# Mutations in a minibinder against a bacterial nucleotidyl transferase domain protein

The target was a bacterial polymerase nucleotidyl transferase domain-containing protein.

Target sequence: MRHSKAFLKSPVNAAVLEEIVRKIVEAFRPERIILFGSYAYGTSTQDSDVDLLVIMDTKARPAERSARIAKVCRPRYLAMDILVRTPEEIAKRLKGFDPFLEEILTRGKVLYEAPR

Starting binder sequence: NERKERIIERINERYRRTMRGLDRAFTILQEIEERELDEIERIGKIDPGLARRKKRQLDPVADRVGNRLARKADQAQALMIRQIARVRAA

Computed backbone of the complex, before any changes:
Amino acid sequence: MRHSKAFLKSPVNAAVLEEIVRKIVEAFRPERIILFGSYAYGTSTQDSDVDLLVIMDTKARPAERSARIAKVCRPRYLAMDILVRTPEEIAKRLKGFDPFLEEILTRGKVLYEAPR
Amino acid sequence: NERKERIIERINERYRRTMRGLDRAFTILQEIEERELDEIERIGKIDPGLARRKKRQLDPVADRVGNRLARKADQAQALMIRQIARVRAA
């Protein structure tokens, strides 16, 4: 009998994601939060990270942006990749043609979008 | 034609793999930042001036690594674009 982590329930479900989103929105008021990667595309395993794109205006440097958001929202048990970009940064990459960002924006799951 | 489109899709997929790898390297930087910022917070409870000095020292180092990762992402995009242009011109 194999006792791999693949037997265990994923620690990530809708309630966990909703709580993560709530914490980010309360602290930072982002424009949009998009789930991408294996959890969004249905290919996740026990070892998969939760991949988030957070779109927001900010003057902080990229690694500090991500660290601050993770400190507020990341459960101890959960590996998370948090990519933080401004709308202008995204527009610049897309103007130059970016199939990586295109995949996130078309296949990702929007978890939060600010009212307008 | 169909052969060119298949080659272009392989170039796009290699680019996506490169970008996922850079994203994971950025996550390592994020984790280091989390630990350093936590330590600075603990120091700040005892010696706020020391905490501010350590933050000022951390920021340039983290900026250098982050900027290198950003340059690698730009270089990957530029290479992908050049490769696609070559395929279309052939």

All structures and binding outcomes described here were predicted by computation, not measured.

Step 1. The Q30G variant was predicted to engage the target more strongly than the starting design did, and it became the current lead. Q30, on the binder's first helix, had rested against target S66, A67 and A70, whereas glycine only grazed A63 and A67. Further along, binder R16 gained contact with target F100 and E103, and binder R20 with F100. Removing the side chain may have let the whole helix settle more comfortably against the target.

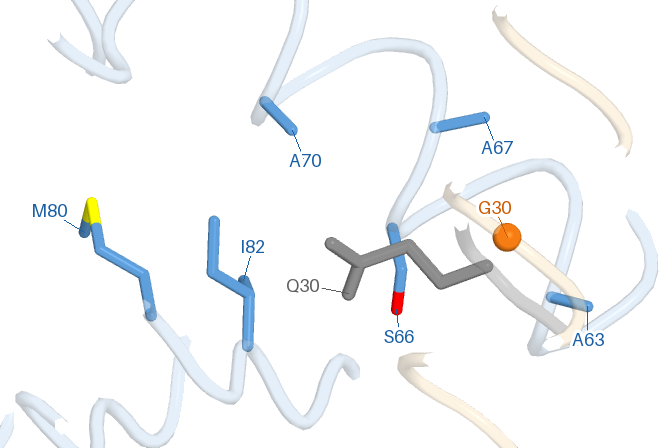
Q30G beside target A63, S66, A67 and A70, with the old side chain in gray, the new residue in orange and target residues in blue. In every panel, a dashed line is a polar contact in that particular model; the text goes by what most predictions agree on, which may be fewer bonds.

Step 2. In the Q77E variant, the binder's predicted hold was far weaker, and the mutation was dropped. Q77, on the binder's second helix, had hydrogen-bonded to target R93 and to the backbone of R93 and F97. The variant could not be placed reliably on the target, so its contacts were unknown. Glutamate has nearly the shape of glutamine but cannot donate a hydrogen bond to a backbone carbonyl, which may account for the loss.

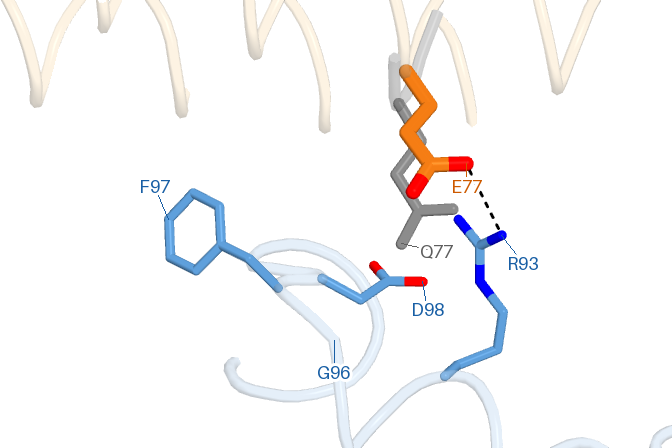
Q77E with target R93, G96, F97 and D98.

Step 3. With N12K and F26E made together, the binder was expected to bind better, and both joined the current lead. On the first helix, K12 kept asparagine's contact with target P99 and also reached F97. E26 lay against target P62, as phenylalanine had, while adding contact with A63 and a salt bridge to R85. That charge pair offered a plausible explanation, although this step could not separate the two mutations.

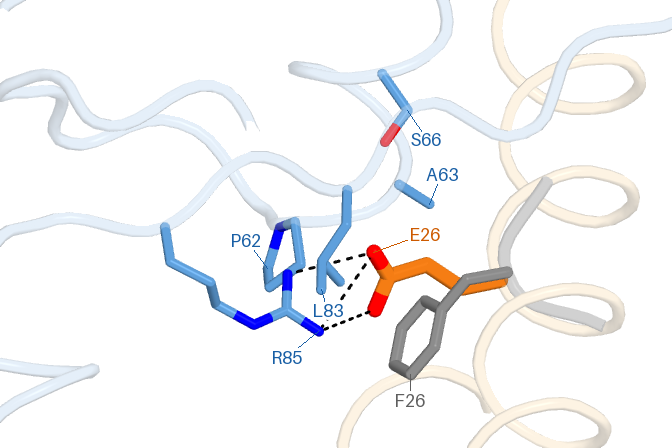
F26E among target P62, A63, S66, L83 and R85.

Step 4. The Y15R and A62Y variant, set against the current lead, was a far weaker predicted binder and was discarded. Binder Y15 had hydrogen-bonded to target R93 and D98 while nestling against D98, P99 and F100, and binder A62 had touched target R61. No dependable model of the new complex emerged. Arginine may have sacrificed the ring's fit and repelled target R93, or tyrosine may have crowded target R61.

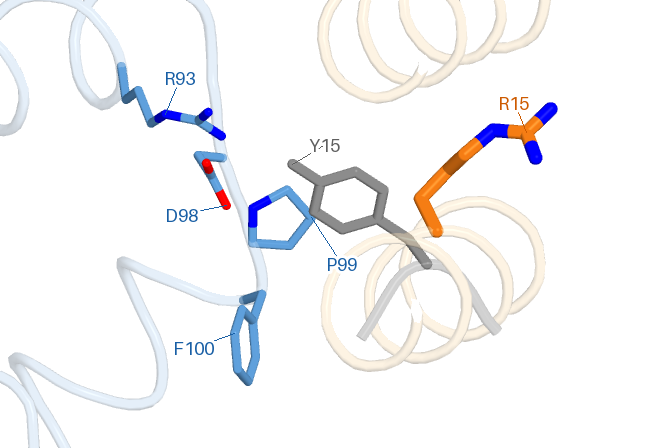
Y15R with target R93, D98, P99 and F100.

Step 5. The D23L and T27N variant engaged the target more strongly in the prediction and became the current lead. Binder D23 had put a negative charge near target D51 and D81. Leucine removed that charge and fitted against target F36, D81 and L83. One turn along the first helix, N27 exchanged threonine's hydrogen bond to target D81 for one to the backbone of I82. Relief of repulsion, added nonpolar contact and the new bond could each have contributed.

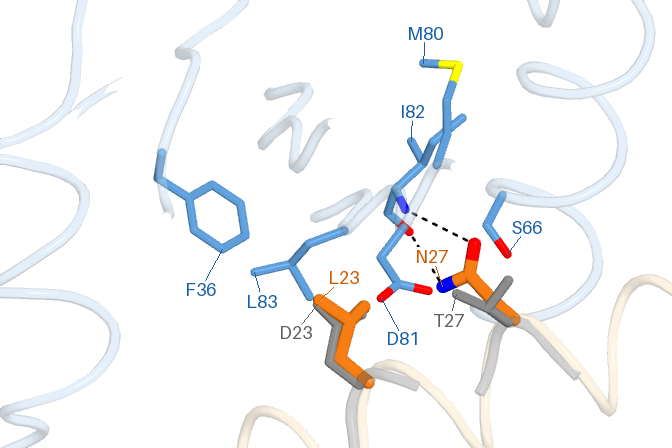
D23L and T27N near target F36, D81, I82 and L83.

Step 6. In the L29F variant, the computed hold was essentially unchanged, so the current lead stood. Binder L29 had leaned on target A63, which the larger ring only brushed, and binder L23 lost its contact with target F36. The extra bulk apparently found no further surface to cover.

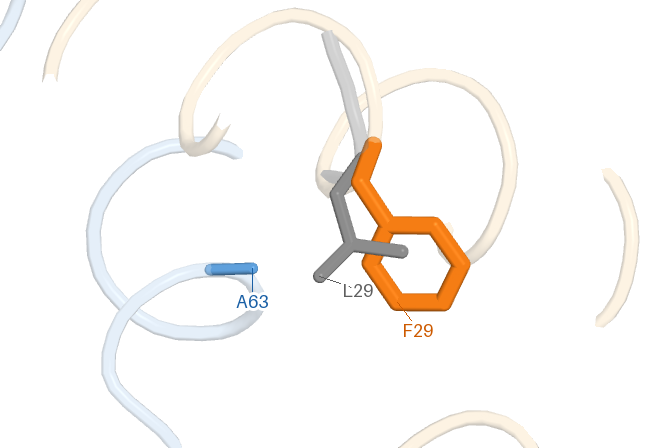
L29F next to target A63.

Step 7. With R20K and Q77R, the binder was expected to bind about equally well, and neither was kept. K20 gave up arginine's contact with target F100 for salt bridges to D51 and D81. Of glutamine's hydrogen bonds, binder R77 retained only that to the backbone of target G96, and it brought a positive charge close to R93. Gains and losses may have cancelled. Unlike the glutamate of step 2, arginine could still donate hydrogen bonds, perhaps explaining why it was tolerated here.

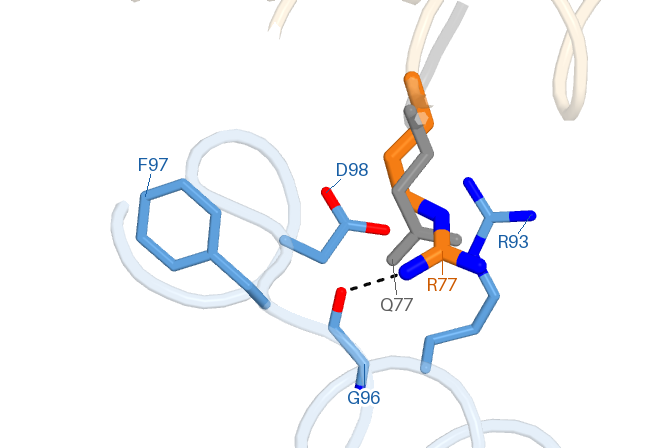
Q77R with target R93, G96, F97 and D98.

Step 8. The R20W and L29V variant was modelled as roughly equivalent to the current lead and was set aside. Binder W20 kept the contact with target F100 and spread onto F36, G37 and D51, while binder V29 met target A63 as leucine had. Elsewhere, binder E33 lost both a salt bridge to target R61 and an unfavorable approach to E64. Covering more surface did not, in this pairing, improve the prediction.

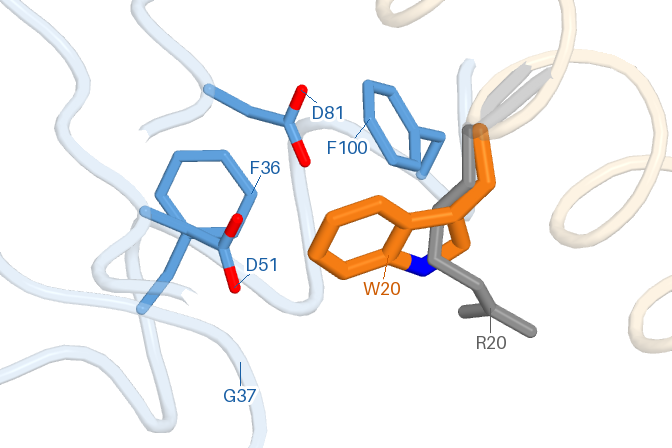
R20W among target F36, G37, D51, D81 and F100.

Step 9. The E34Q variant was predicted to engage the target about as strongly as the current lead did, and it was not adopted. Binder E34 had formed a salt bridge with target K71, whereas neutral glutamine merely skimmed A67, R68 and K71. The bridge seemed dispensable, possibly because binder D38 also paired with that lysine.

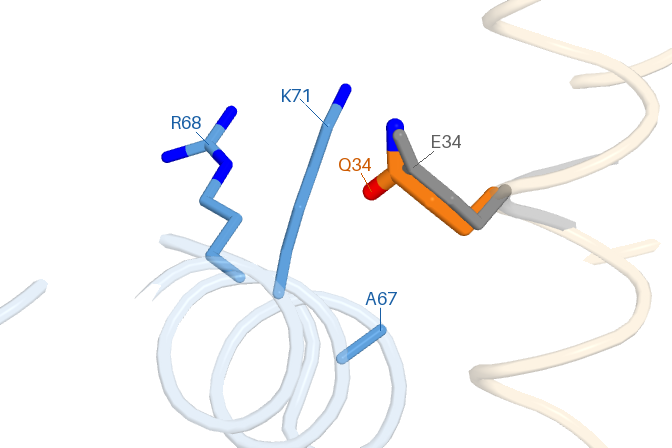
E34Q beside target A67, R68 and K71.

Step 10. In the E39L and D63E variant, the modelled hold stayed about the same, and the current lead remained. Binder position 39 made no consistent contact with either side chain. On the second helix, E63 touched target R61 but lacked aspartate's salt bridge, and binder A62 lost its contact with R61. Other binder acids near that arginine, E33 and D59, may have cushioned the change.

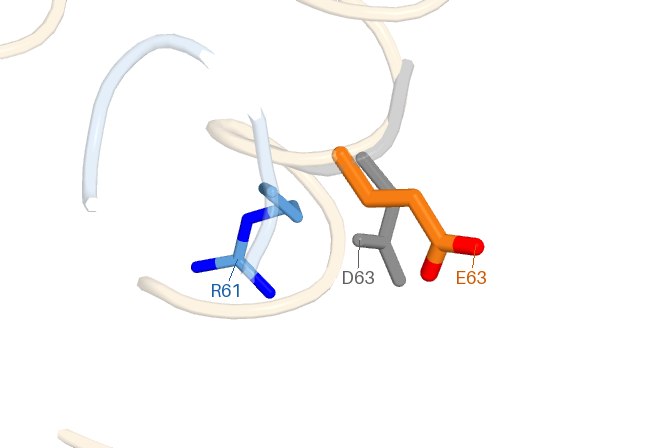
D63E next to target R61.

Step 11. With M19W, the binder was expected to bind about as well as before, and methionine was retained. Both side chains lay against target F100 from the first helix. With tryptophan present, however, binder Q77 lost its hydrogen bonds and packing with target R93. Either the larger ring compensated, or those particular contacts mattered less than the bonds from Q77 to the backbone of target G96 and F97.

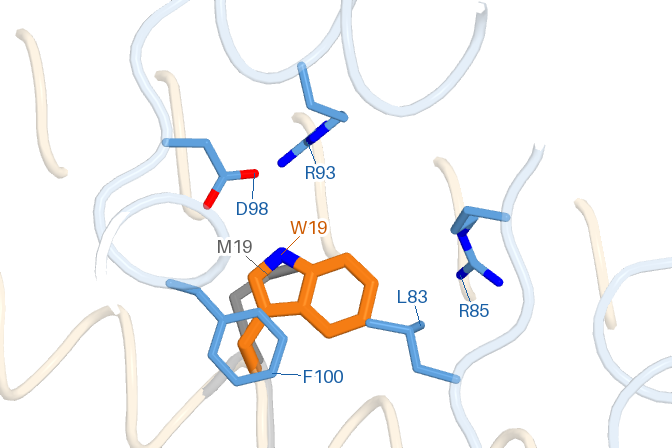
M19W among target L83, R85, R93, D98 and F100.

Step 12. The K12I and L29I variant, compared with the current lead, was a similar predicted binder and was not carried forward. Binder I12 stayed on target P99 but did not reach F97 as lysine had. Binder I29 preserved the contact with target A63, and binder R24 gained one with target D81. Both mutated positions appeared to accept a branched nonpolar side chain.

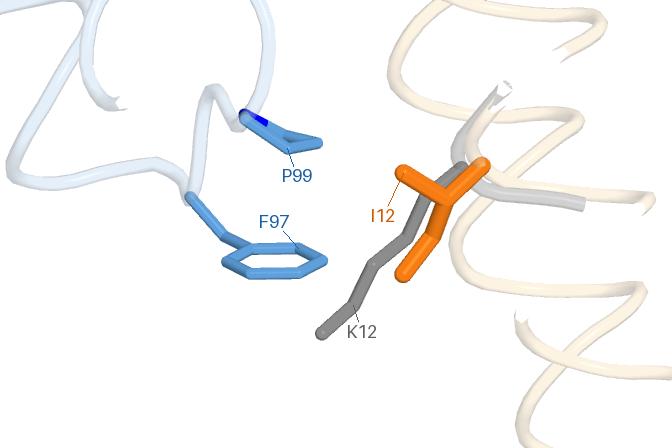
K12I beside target F97 and P99.

Step 13. The L23V and D74Q variant was computed to engage the target about as strongly as the current lead, which stayed in place. Binder V23 kept target L83 and traded F36 and D81 for F100. On the second helix, Q74 lost aspartate's salt bridge to target R93 and made only glancing contact. This suggested that a smaller nonpolar residue could serve at position 23 and that the bridge was not essential.

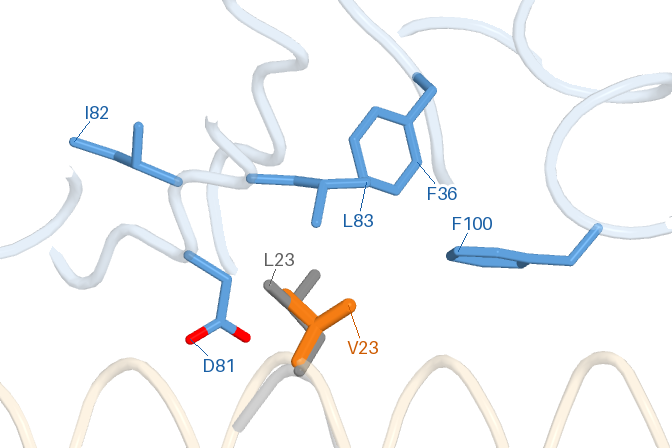
L23V among target F36, D81, I82, L83 and F100.

Step 14. In the K12I and D38E variant, the predicted hold was much the same, and neither mutation was kept. Binder I12 again touched target P99 without F97. E38, toward the end of the binder's first helix, maintained aspartate's salt bridge to target K71, whose flexible side chain could presumably accommodate either length of acid.

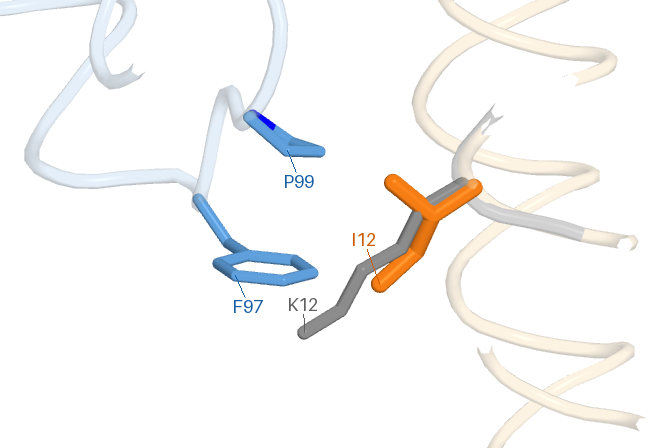
K12I with target F97 and P99.

Step 15. With K12V and E26F, the binder was expected to bind worse, and the pair was rejected. Binder V12 kept target P99 and lost F97. Binder F26 still met target P62 and A63 but could not form the salt bridge to R85. Because isoleucine at position 12 had shed the same F97 contact without evident cost, the missing bridge was the likelier cause, although valine was never tested alone.

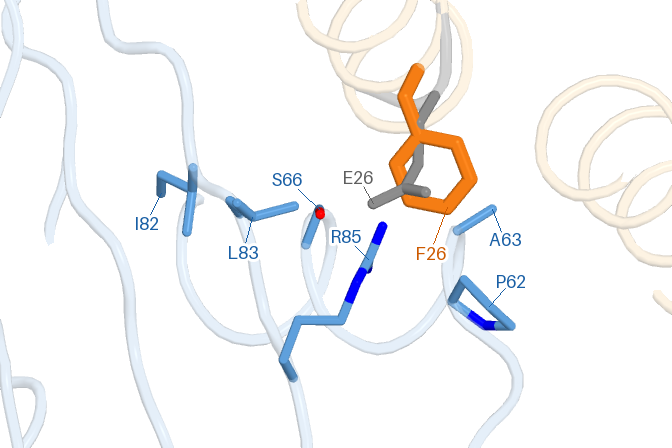
E26F near target P62, A63, S66 and R85.

Step 16. The E26S and G30L variant, set against the current lead, was a weaker predicted binder and was dropped. Serine lost glutamate's contacts with target P62, A63 and R85, while leucine put bulk back against target S66 and A67. Binder R16 and R20 came away from target F100, reversing gains from step 1, and binder N27 switched its hydrogen bond from the target's I82 backbone to D81. The lost charge pair, renewed crowding or both could have been responsible.

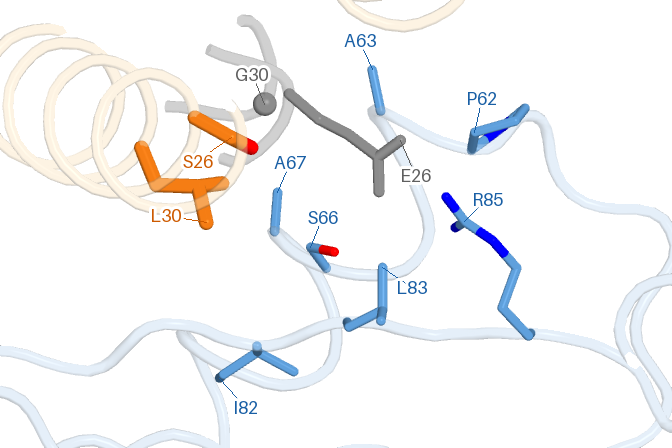
E26S and G30L with target P62, A63, S66, A67 and R85.

The best design overall was the lead from step 5, which carried N12K, D23L, F26E, T27N and Q30G and was predicted to bind far better than the starting design.

Final binder sequence: NERKERIIERIKERYRRTMRGLLRAENILGEIEERELDEIERIGKIDPGLARRKKRQLDPVADRVGNRLARKADQAQALMIRQIARVRAA

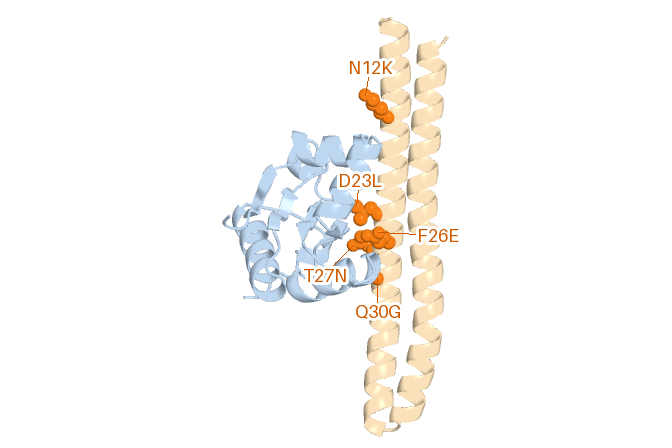
The whole final complex, with the target in pale blue, the binder in pale orange and the side chains that differ from the start as orange spheres.

The predictions favored a binder that covered the target's R93 to F100 segment with both packing and hydrogen bonds. Binder Y15 supplied a ring and a hydroxyl there, and Q77 a hydrogen-bond donor for the target backbone, with binder K12, R16, M19, R20 and M80 packing around them. Along the binder's first helix, the favored combination was a nonpolar residue at 23 against target L83, glutamate at 26 facing target R85, asparagine at 27 by the target's I82 backbone, and glycine at 30 opposite the target helix. Of those four, only the glycine was tested alone.

Binder acids at 33, 34, 38, 59, 63 and 74 complemented target R61, K71 and R93, though individual bridges appeared expendable. Larger aromatic residues at binder positions 19, 20 and 29 brought no predicted gain. The clearest thing to avoid was glutamate at 77. On the less direct evidence of paired mutations, the predictions also disfavored an acid at 23, loss of the acid at 26, a bulky residue at 30, and arginine at 15 together with tyrosine at 62.